The target was 6-carboxytetrahydropterin synthase QueD, an enzyme of queuosine biosynthesis. Its site comprised helical segments and an acidic loop, with isoleucines lying among charged side chains. The binder was a 112-residue nanobody. All structures and outcomes described here were predicted computationally, and none was measured in an experiment.

Target sequence: MKDLQAISDGMFRIRIEDDFDASHMIPNHAGKCRNLHGHFYKVEVFSIGNELDDNGILRDSDFIDLKRTLSDIVSKYDHKHLNDIIGDDTTAENIAKIIFKELKDRDIKKLEKVRIWESPRNYAEYWE

Starting nanobody sequence: EVQLVESGGGLVQAGGSLRLSCVASGITSDDFFFAWYRQPPGNERDWVATIIDSEINYADSVKGRFTVSRDNAKNTLYLQMNSLEPEDTATYYCWDIIRDIWGQGTLVTVSS

Modelled complex:
Amino acid sequence: MKDLQAISDGMFRIRIEDDFDASHMIPNHAGKCRNLHGHFYKVEVFSIGNELDDNGILRDSDFIDLKRTLSDIVSKYDHKHLNDIIGDDTTAENIAKIIFKELKDRDIKKLEKVRIWESPRNYAEYWE
Amino acid sequence: EVQLVESGGGLVQAGGSLRLSCVASGITSDDFFFAWYRQPPGNERDWVATIIDSEINYADSVKGRFTVSRDNAKNTLYLQMNSLEPEDTATYYCWDIIRDIWGQGTLVTVSS
Repeated sequence: MKDLQAISDGMFRIRIEDDFDASHMIPNHAGKCRNLHGHFYKVEVFSIGNELDDNGILRDSDFIDLKRTLSDIVSKYDHKHLNDIIGDDTTAENIAKIIFKELKDRDIKKLEKVRIWESPRNYAEYWE
Repeated sequence: EVQLVESGGGLVQAGGSLRLSCVASGITSDDFFFAWYRQPPGNERDWVATIIDSEINYADSVKGRFTVSRDNAKNTLYLQMNSLEPEDTATYYCWDIIRDIWGQGTLVTVSS
């Protein structure tokens, strides 16, 4: 008897991502939104659980379904001025919170958190 | 099942005031994520104001004249519009951000 890496009841985490390009109102937002002119947002969604289905996939958290749901959500932002949709001074924190709530409203199971990258180096996360 | 119904629109003279209401029904969440939009005749919808729980933001064109408020017991969002101008003439809509549901709109006409 060996293999001390024996089976355990560990956790599985899956992650999908999408992105959207939210245009900024150009003239008077330069200082506040200098990096938002043609601003690129990356959205990451995390699910977590300890149970796999018969095919070895995290139960109730299929990559394809999760990605499709996220894509539908972010599509309403992708061709719009984000500030014109959800207001001036909208922060990555609020965007993460809104997307998390939208995913919950669409019955995404096993939802752990949402991460929003407002720049290549800066992100905010929301979880409950 | 979620429905939004706007009311309170009408004809008002420039400089006047109106208070719009948006009654939300069928909502089971405590989250209060809503926006006001308006569509001037022959134009696209323009953002007016947004409320995300307790955080409220306004479009520059209405700051100082319009005020958003809410009545949680009635699931009602309000838009108090003061110092109205002819350019405020539009159909006003409320939008449930989370559920992506729009009301039917209420027409505001501001005469000079």

Residues were numbered sequentially along each chain, without an antibody numbering scheme. In the starting design, which served as the first lead, CDR1 faced target K97, I98 and K101, and CDR2 lay against target I86 and N94. CDR3 reached from target K76 to D105, while the framework met target D84, I85 and G87.

The first candidate, I52F/E55R, was predicted to bind more weakly than the current lead. In CDR2, phenylalanine at position 52 retained the isoleucine's contacts with target N94 and I98 and also reached I86. Arginine at position 55 exchanged a hydrogen bond to target N94 for a salt bridge with D89. These mostly favorable-looking changes did not explain the decline, and the pair was set aside.

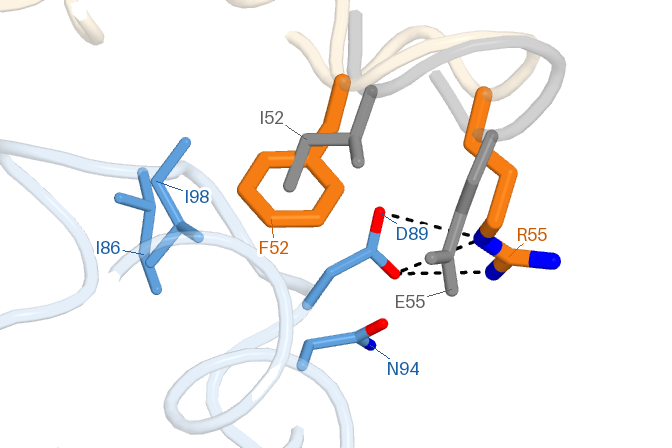
I52F/E55R near target I86, D89, N94 and I98, with old side chains in gray, new ones in orange and target residues in blue. Throughout, dashed lines are the polar contacts of just the one model drawn; some don't hold up in repeat predictions, and the text doesn't count them.

After F33Y/I97L, the predicted affinity was lower than that of the current lead. Tyrosine at CDR1 position 33 stayed against target I98 and K101 but lost the phenylalanine's contact with K97. Leucine at CDR3 position 97 preserved the backbone hydrogen bond to target K76 and added packing against I86. Elsewhere, binder I52 and E55 disengaged from target N94, and I52 from target I98 as well. This loosening of CDR2 may have outweighed the added contact, and the starting design remained the lead.

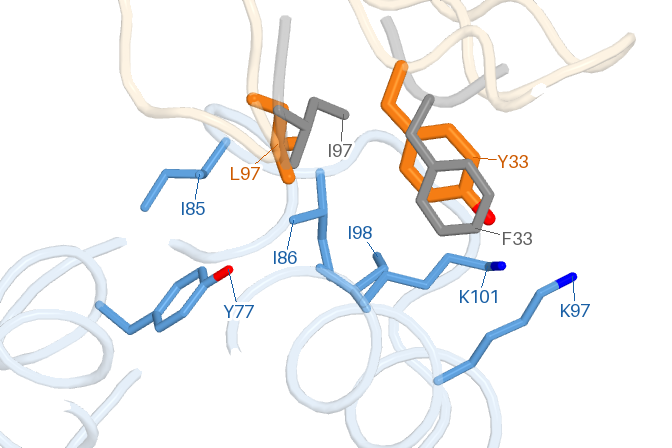
F33Y/I97L with target I85, I86, K97, I98 and K101.

Carrying I52F/N57S, the modelled complex appeared more stable than that of the current lead. Binder F52 again added target I86 to its contacts. At CDR2 position 57, asparagine had only grazed target D89, whereas serine settled against G87 and hydrogen-bonded to D88, including its backbone. A small hydroxyl-bearing side chain plausibly suited the close approach to this loop, although neither mutation was tested alone. Binder E55 lost its hydrogen bond to target N94 and now sat near the similarly charged D89. This candidate became the lead.

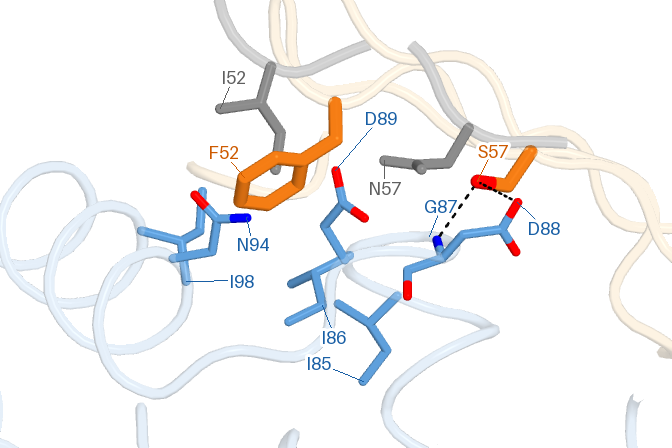
I52F/N57S with target I86, G87, D88, D89, N94 and I98.

With F33L/T50D in the binder, affinity was expected to fall far below that of the current lead. No reliable binding geometry emerged, so the new contacts were unknown. In the lead, binder F33 covered target K97, I98 and K101, while T50 in CDR2 rested on target I86 and hydrogen-bonded to the D84 backbone. Losing the aromatic ring, or placing a carboxylate beside an isoleucine and an acidic stretch, could each have been costly. Neither mutation was kept.

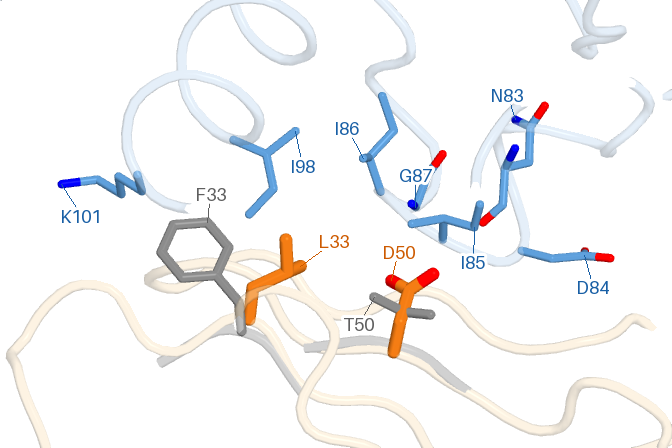
F33L/T50D superimposed on the earlier design's pose, with target D84, I86, I98 and K101.

In comparison to the current lead, the binder carrying D31E/I98R showed a large loss of predicted affinity. It could not be placed on the target with confidence. Binder D31 in CDR1 had formed a salt bridge with target K101, and binder I98 in CDR3 had nestled among target I98, K101, E102 and D105. Glutamate preserved the charge at position 31, so the long, charged arginine in a nonpolar residue's place seemed the likelier cause, though the two effects were not separated. The lead was unchanged.

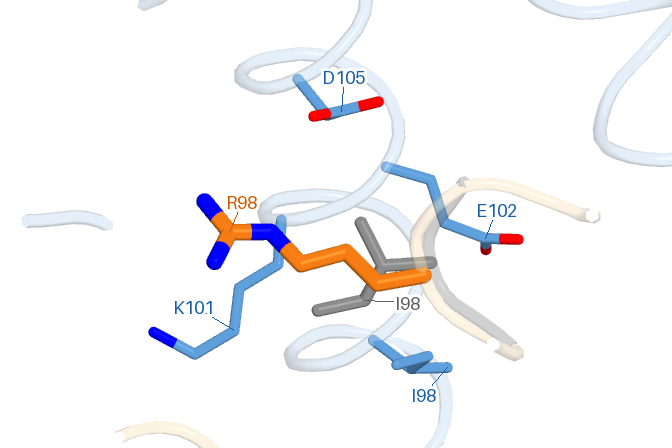
I98R superimposed on the earlier design's pose, with target I98, K101, E102 and D105.

The main finding for F33Y/E55R was that it strengthened the predicted interaction relative to the current lead. Binder R55 replaced the like-charge approach of E55 to target D89 with a salt bridge, a plausible source of the gain. Binder Y33 held target I98 and K101 while giving up K97. Each mutation had appeared earlier in a losing pair, which suggested that their value depended on the surrounding residues. Both were carried forward alongside I52F/N57S.

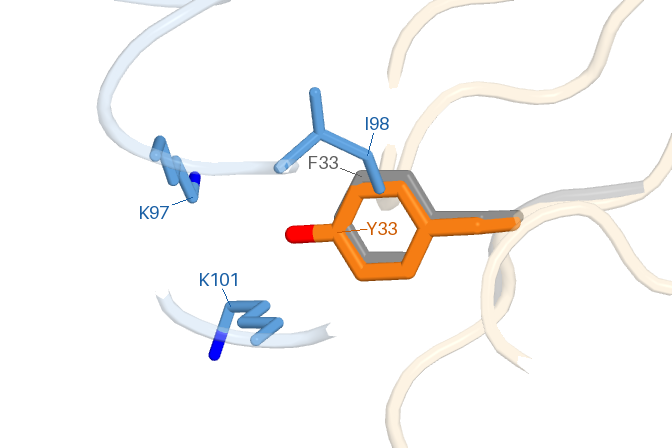
F33Y with target K97, I98 and K101.

T50Y, set against the current lead, was computed to bind far more weakly. The binder's threonine had lain against target I86 and G87 and hydrogen-bonded to the I85 backbone, whereas the tyrosine variant yielded no dependable pose. The loss belonged to this single mutation, probably because the ring was too large for a position so close to the target's main chain. Threonine was retained.

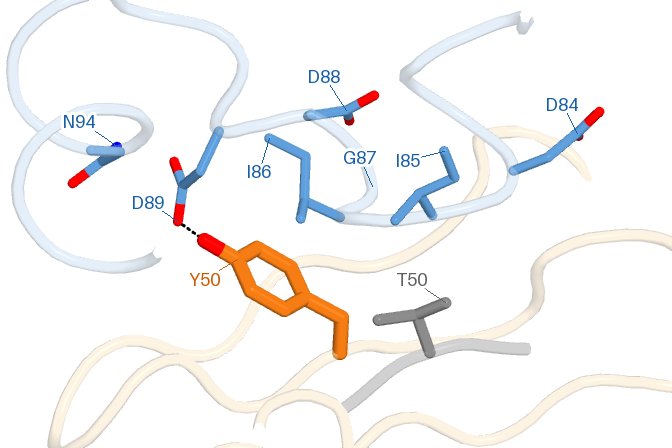
T50Y with target D84 through D89 and N94.

After I97L/R99E, the computed affinity was much lower than that of the current lead. Binder L97 kept its contacts with target K76 and I85 and extended to I86 and I98. At CDR3 position 99, however, the arginine's salt bridge with target D105 gave way to a glutamate beside that same acidic residue. The resulting repulsion probably outweighed any benefit from the extra packing, and the pair was dropped.

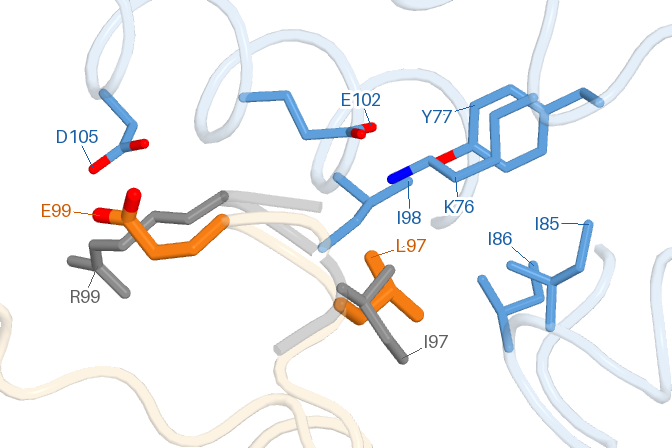
I97L/R99E with target K76, I85, I86, I98 and D105.

Carrying Y33N/R99A, the modelled complex appeared far less stable than that of the current lead. Binder N33 only brushed target K101, where tyrosine had covered both I98 and K101. Binder A99 lost the salt bridge and scarcely reached target D105 and R106. The hydrogen bond from binder T50 to target I85 also disappeared. Both shorter side chains seemed unable to span the gap to the helix, and neither was adopted.

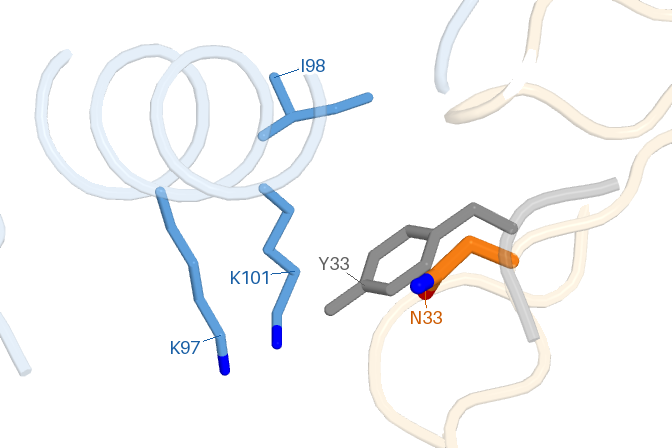
Y33N with target K97, I98 and K101.

With S57P/I97V introduced, affinity was expected to drop sharply from that of the current lead. Proline, which has neither a hydroxyl nor a backbone NH, lost the serine's packing against target G87 and D88 and its hydrogen bond to the D88 backbone. Binder V97 lost the backbone hydrogen bond to target K76 and made only glancing contact with I85 and E102. Binder W95 and I98 also shed contacts, suggesting a wider disturbance of CDR3. The lead stood.

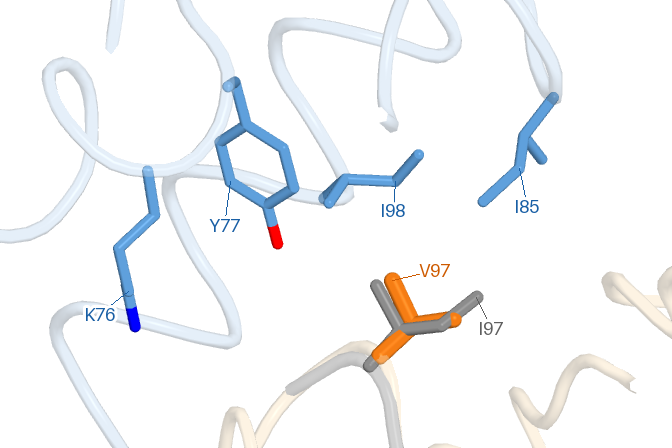
I97V with target K76, Y77, I85 and I98.

Compared with the current lead, the binder carrying F52M/R55S showed a large loss of modelled affinity. Binder M52 touched target D89 and I98 but no longer I86 or N94, and S55 offered target D89 a hydrogen bond in place of a salt bridge. Binder T50, I97 and I98 lost contacts too. Removal of the ring, the positive charge or both may have been responsible, and the pair was rejected.

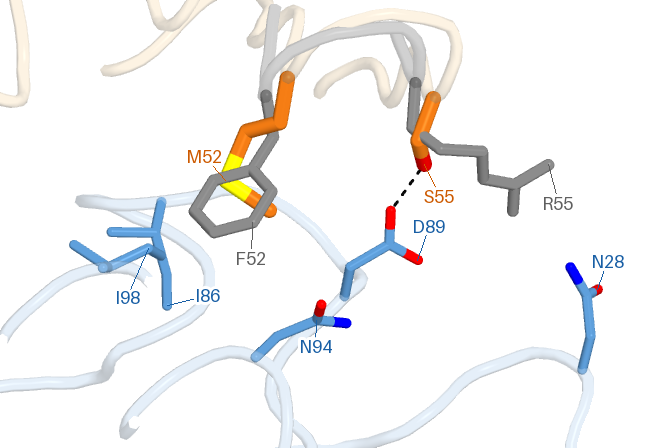
F52M/R55S with target I86, D89, N94 and I98.

The key result for R55K was that it strengthened the computed interaction over that of the current lead. Lysine formed a salt bridge with target D89 just as arginine had, so the contacts did not account for the gain. The comparison nevertheless isolated a preference for lysine at this position, and the candidate became the lead.

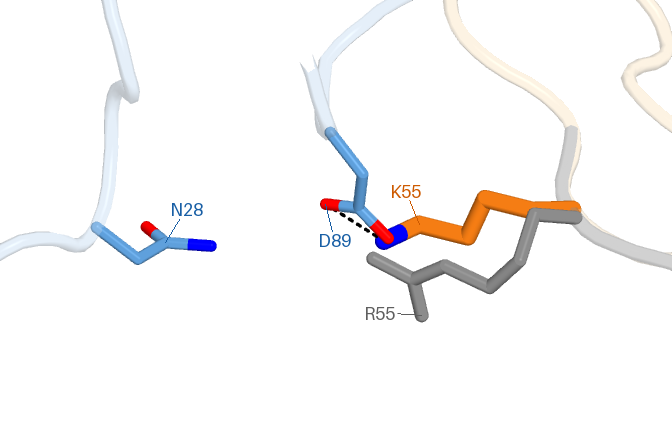
R55K with target N28 and D89.

For I98K/R99Y versus the current lead, predicted binding was far weaker. The variant had no well-defined placement on the target. In the lead, binder I98 had packed along the helix bearing target K101 and E102 and made a backbone hydrogen bond to R106, while binder R99 paired with target D105. The mutations put a charge at the packing position and removed one from the salt-bridging position, either of which could have unsettled CDR3. Neither was retained.

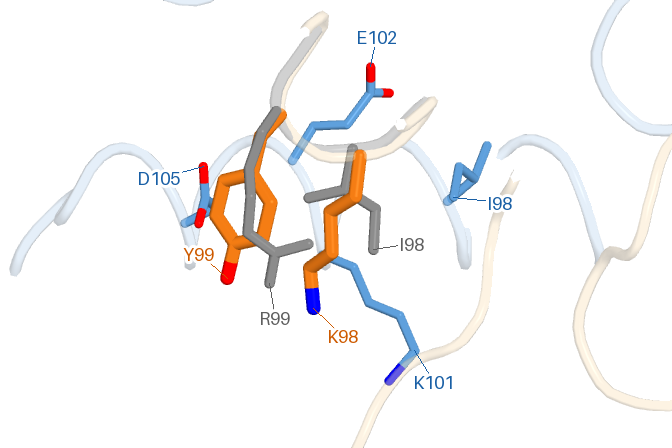
I98K/R99Y superimposed on the earlier design's pose, with target I98, K101, E102 and D105.

After T50Y, now made in the K55 background, the predicted affinity was much lower than that of the current lead. Once more, no trustworthy pose replaced the threonine's close fit against target I85, I86 and G87. The repeated result supported the inference that this position had little room, and T50 stayed.

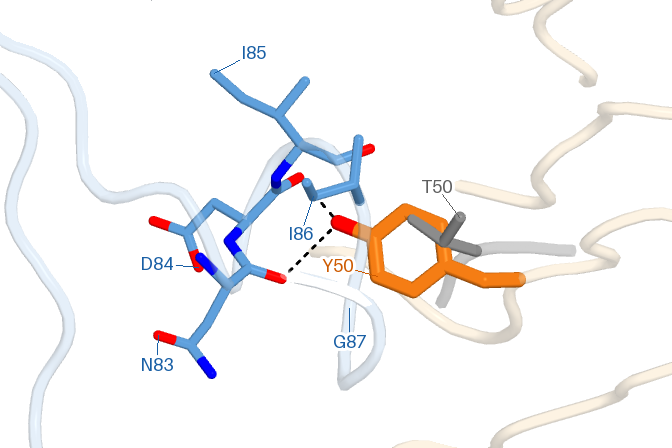
T50Y with target N83, D84, I85, I86 and G87.

Carrying F52L/K55S, the modelled complex appeared much less stable than that of the current lead. Binder L52 reached only target I86, leaving N94 and I98, and S55 again reduced the salt bridge with target D89 to a hydrogen bond. Framework W47 lost its hydrogen bond to the target D84 backbone, and CDR3 packing thinned. Because both replacements of F52 came with S55, the contributions of ring and charge remained unresolved. The lead was kept.

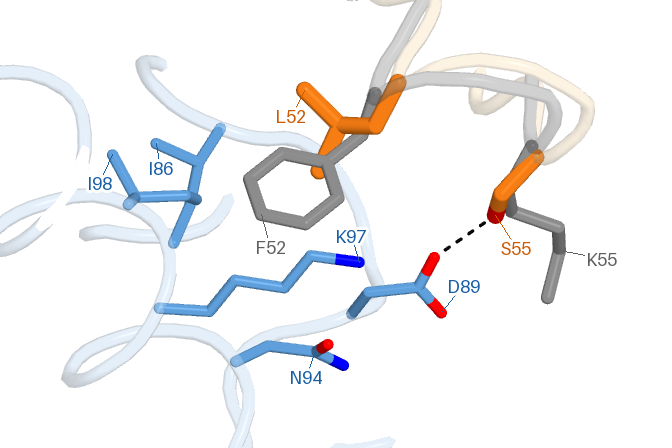
F52L/K55S with target I86, D89, N94 and I98.

With I98V in the binder, affinity was expected to hold roughly steady relative to the current lead. The shorter valine lost contact with target I98 but preserved packing against K101, E102 and D105 and the backbone hydrogen bond to R106. Binder D53 gained a salt bridge with target K97. A smaller branched, nonpolar side chain thus seemed tolerated, but it offered no clear advantage and isoleucine was retained.

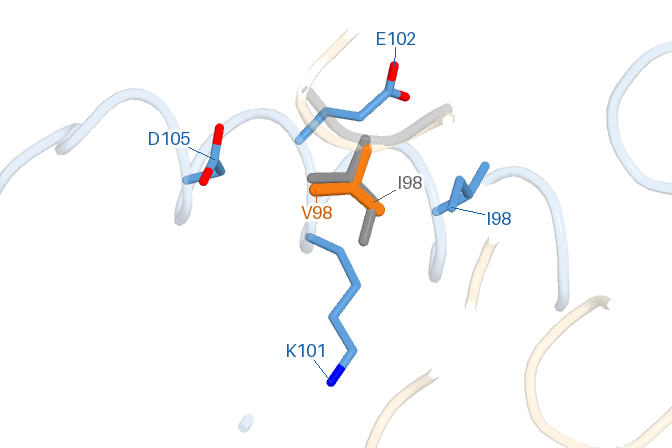
Binder I98V with target I98, K101, E102 and D105.

The best design overall carried F33Y/I52F/E55K/N57S. It was predicted to bind far better than the starting nanobody, and its interface was modelled with confidence.

Final nanobody sequence: EVQLVESGGGLVQAGGSLRLSCVASGITSDDFYFAWYRQPPGNERDWVATIFDSKISYADSVKGRFTVSRDNAKNTLYLQMNSLEPEDTATYYCWDIIRDIWGQGTLVTVSS

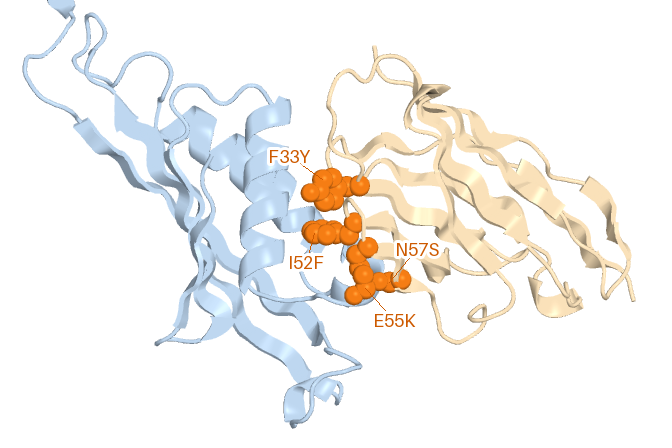
The final complex, with the target in pale blue, the binder in pale orange and the side chains that differ from the start as orange spheres.

Taken together, the predictions favored a binder that covered target I85, I86 and I98 with nonpolar or aromatic side chains and complemented the charges around them. In the binder, this meant aromatic rings at positions 33 and 52, W95 and I97 against target K76 and I85, and isoleucine or valine at position 98. The favored charges were acidic D31 opposite target K101, basic R99 opposite target D105, and a basic residue at position 55, preferably lysine, opposite target D89. Small hydroxyl-bearing residues, binder T50 and S57, suited the target backbone from I85 to D88, while framework Y37 and W47 hydrogen-bonded to the backbone of target D84.

The clearest feature to avoid was a bulky ring at binder position 50. On the less direct evidence of paired mutations, the predictions also disfavored acidic residues at positions 50 and 99, a positive charge at 98, proline at 57, and replacements that removed the rings at 33 and 52 or the positive charges at 55 and 99.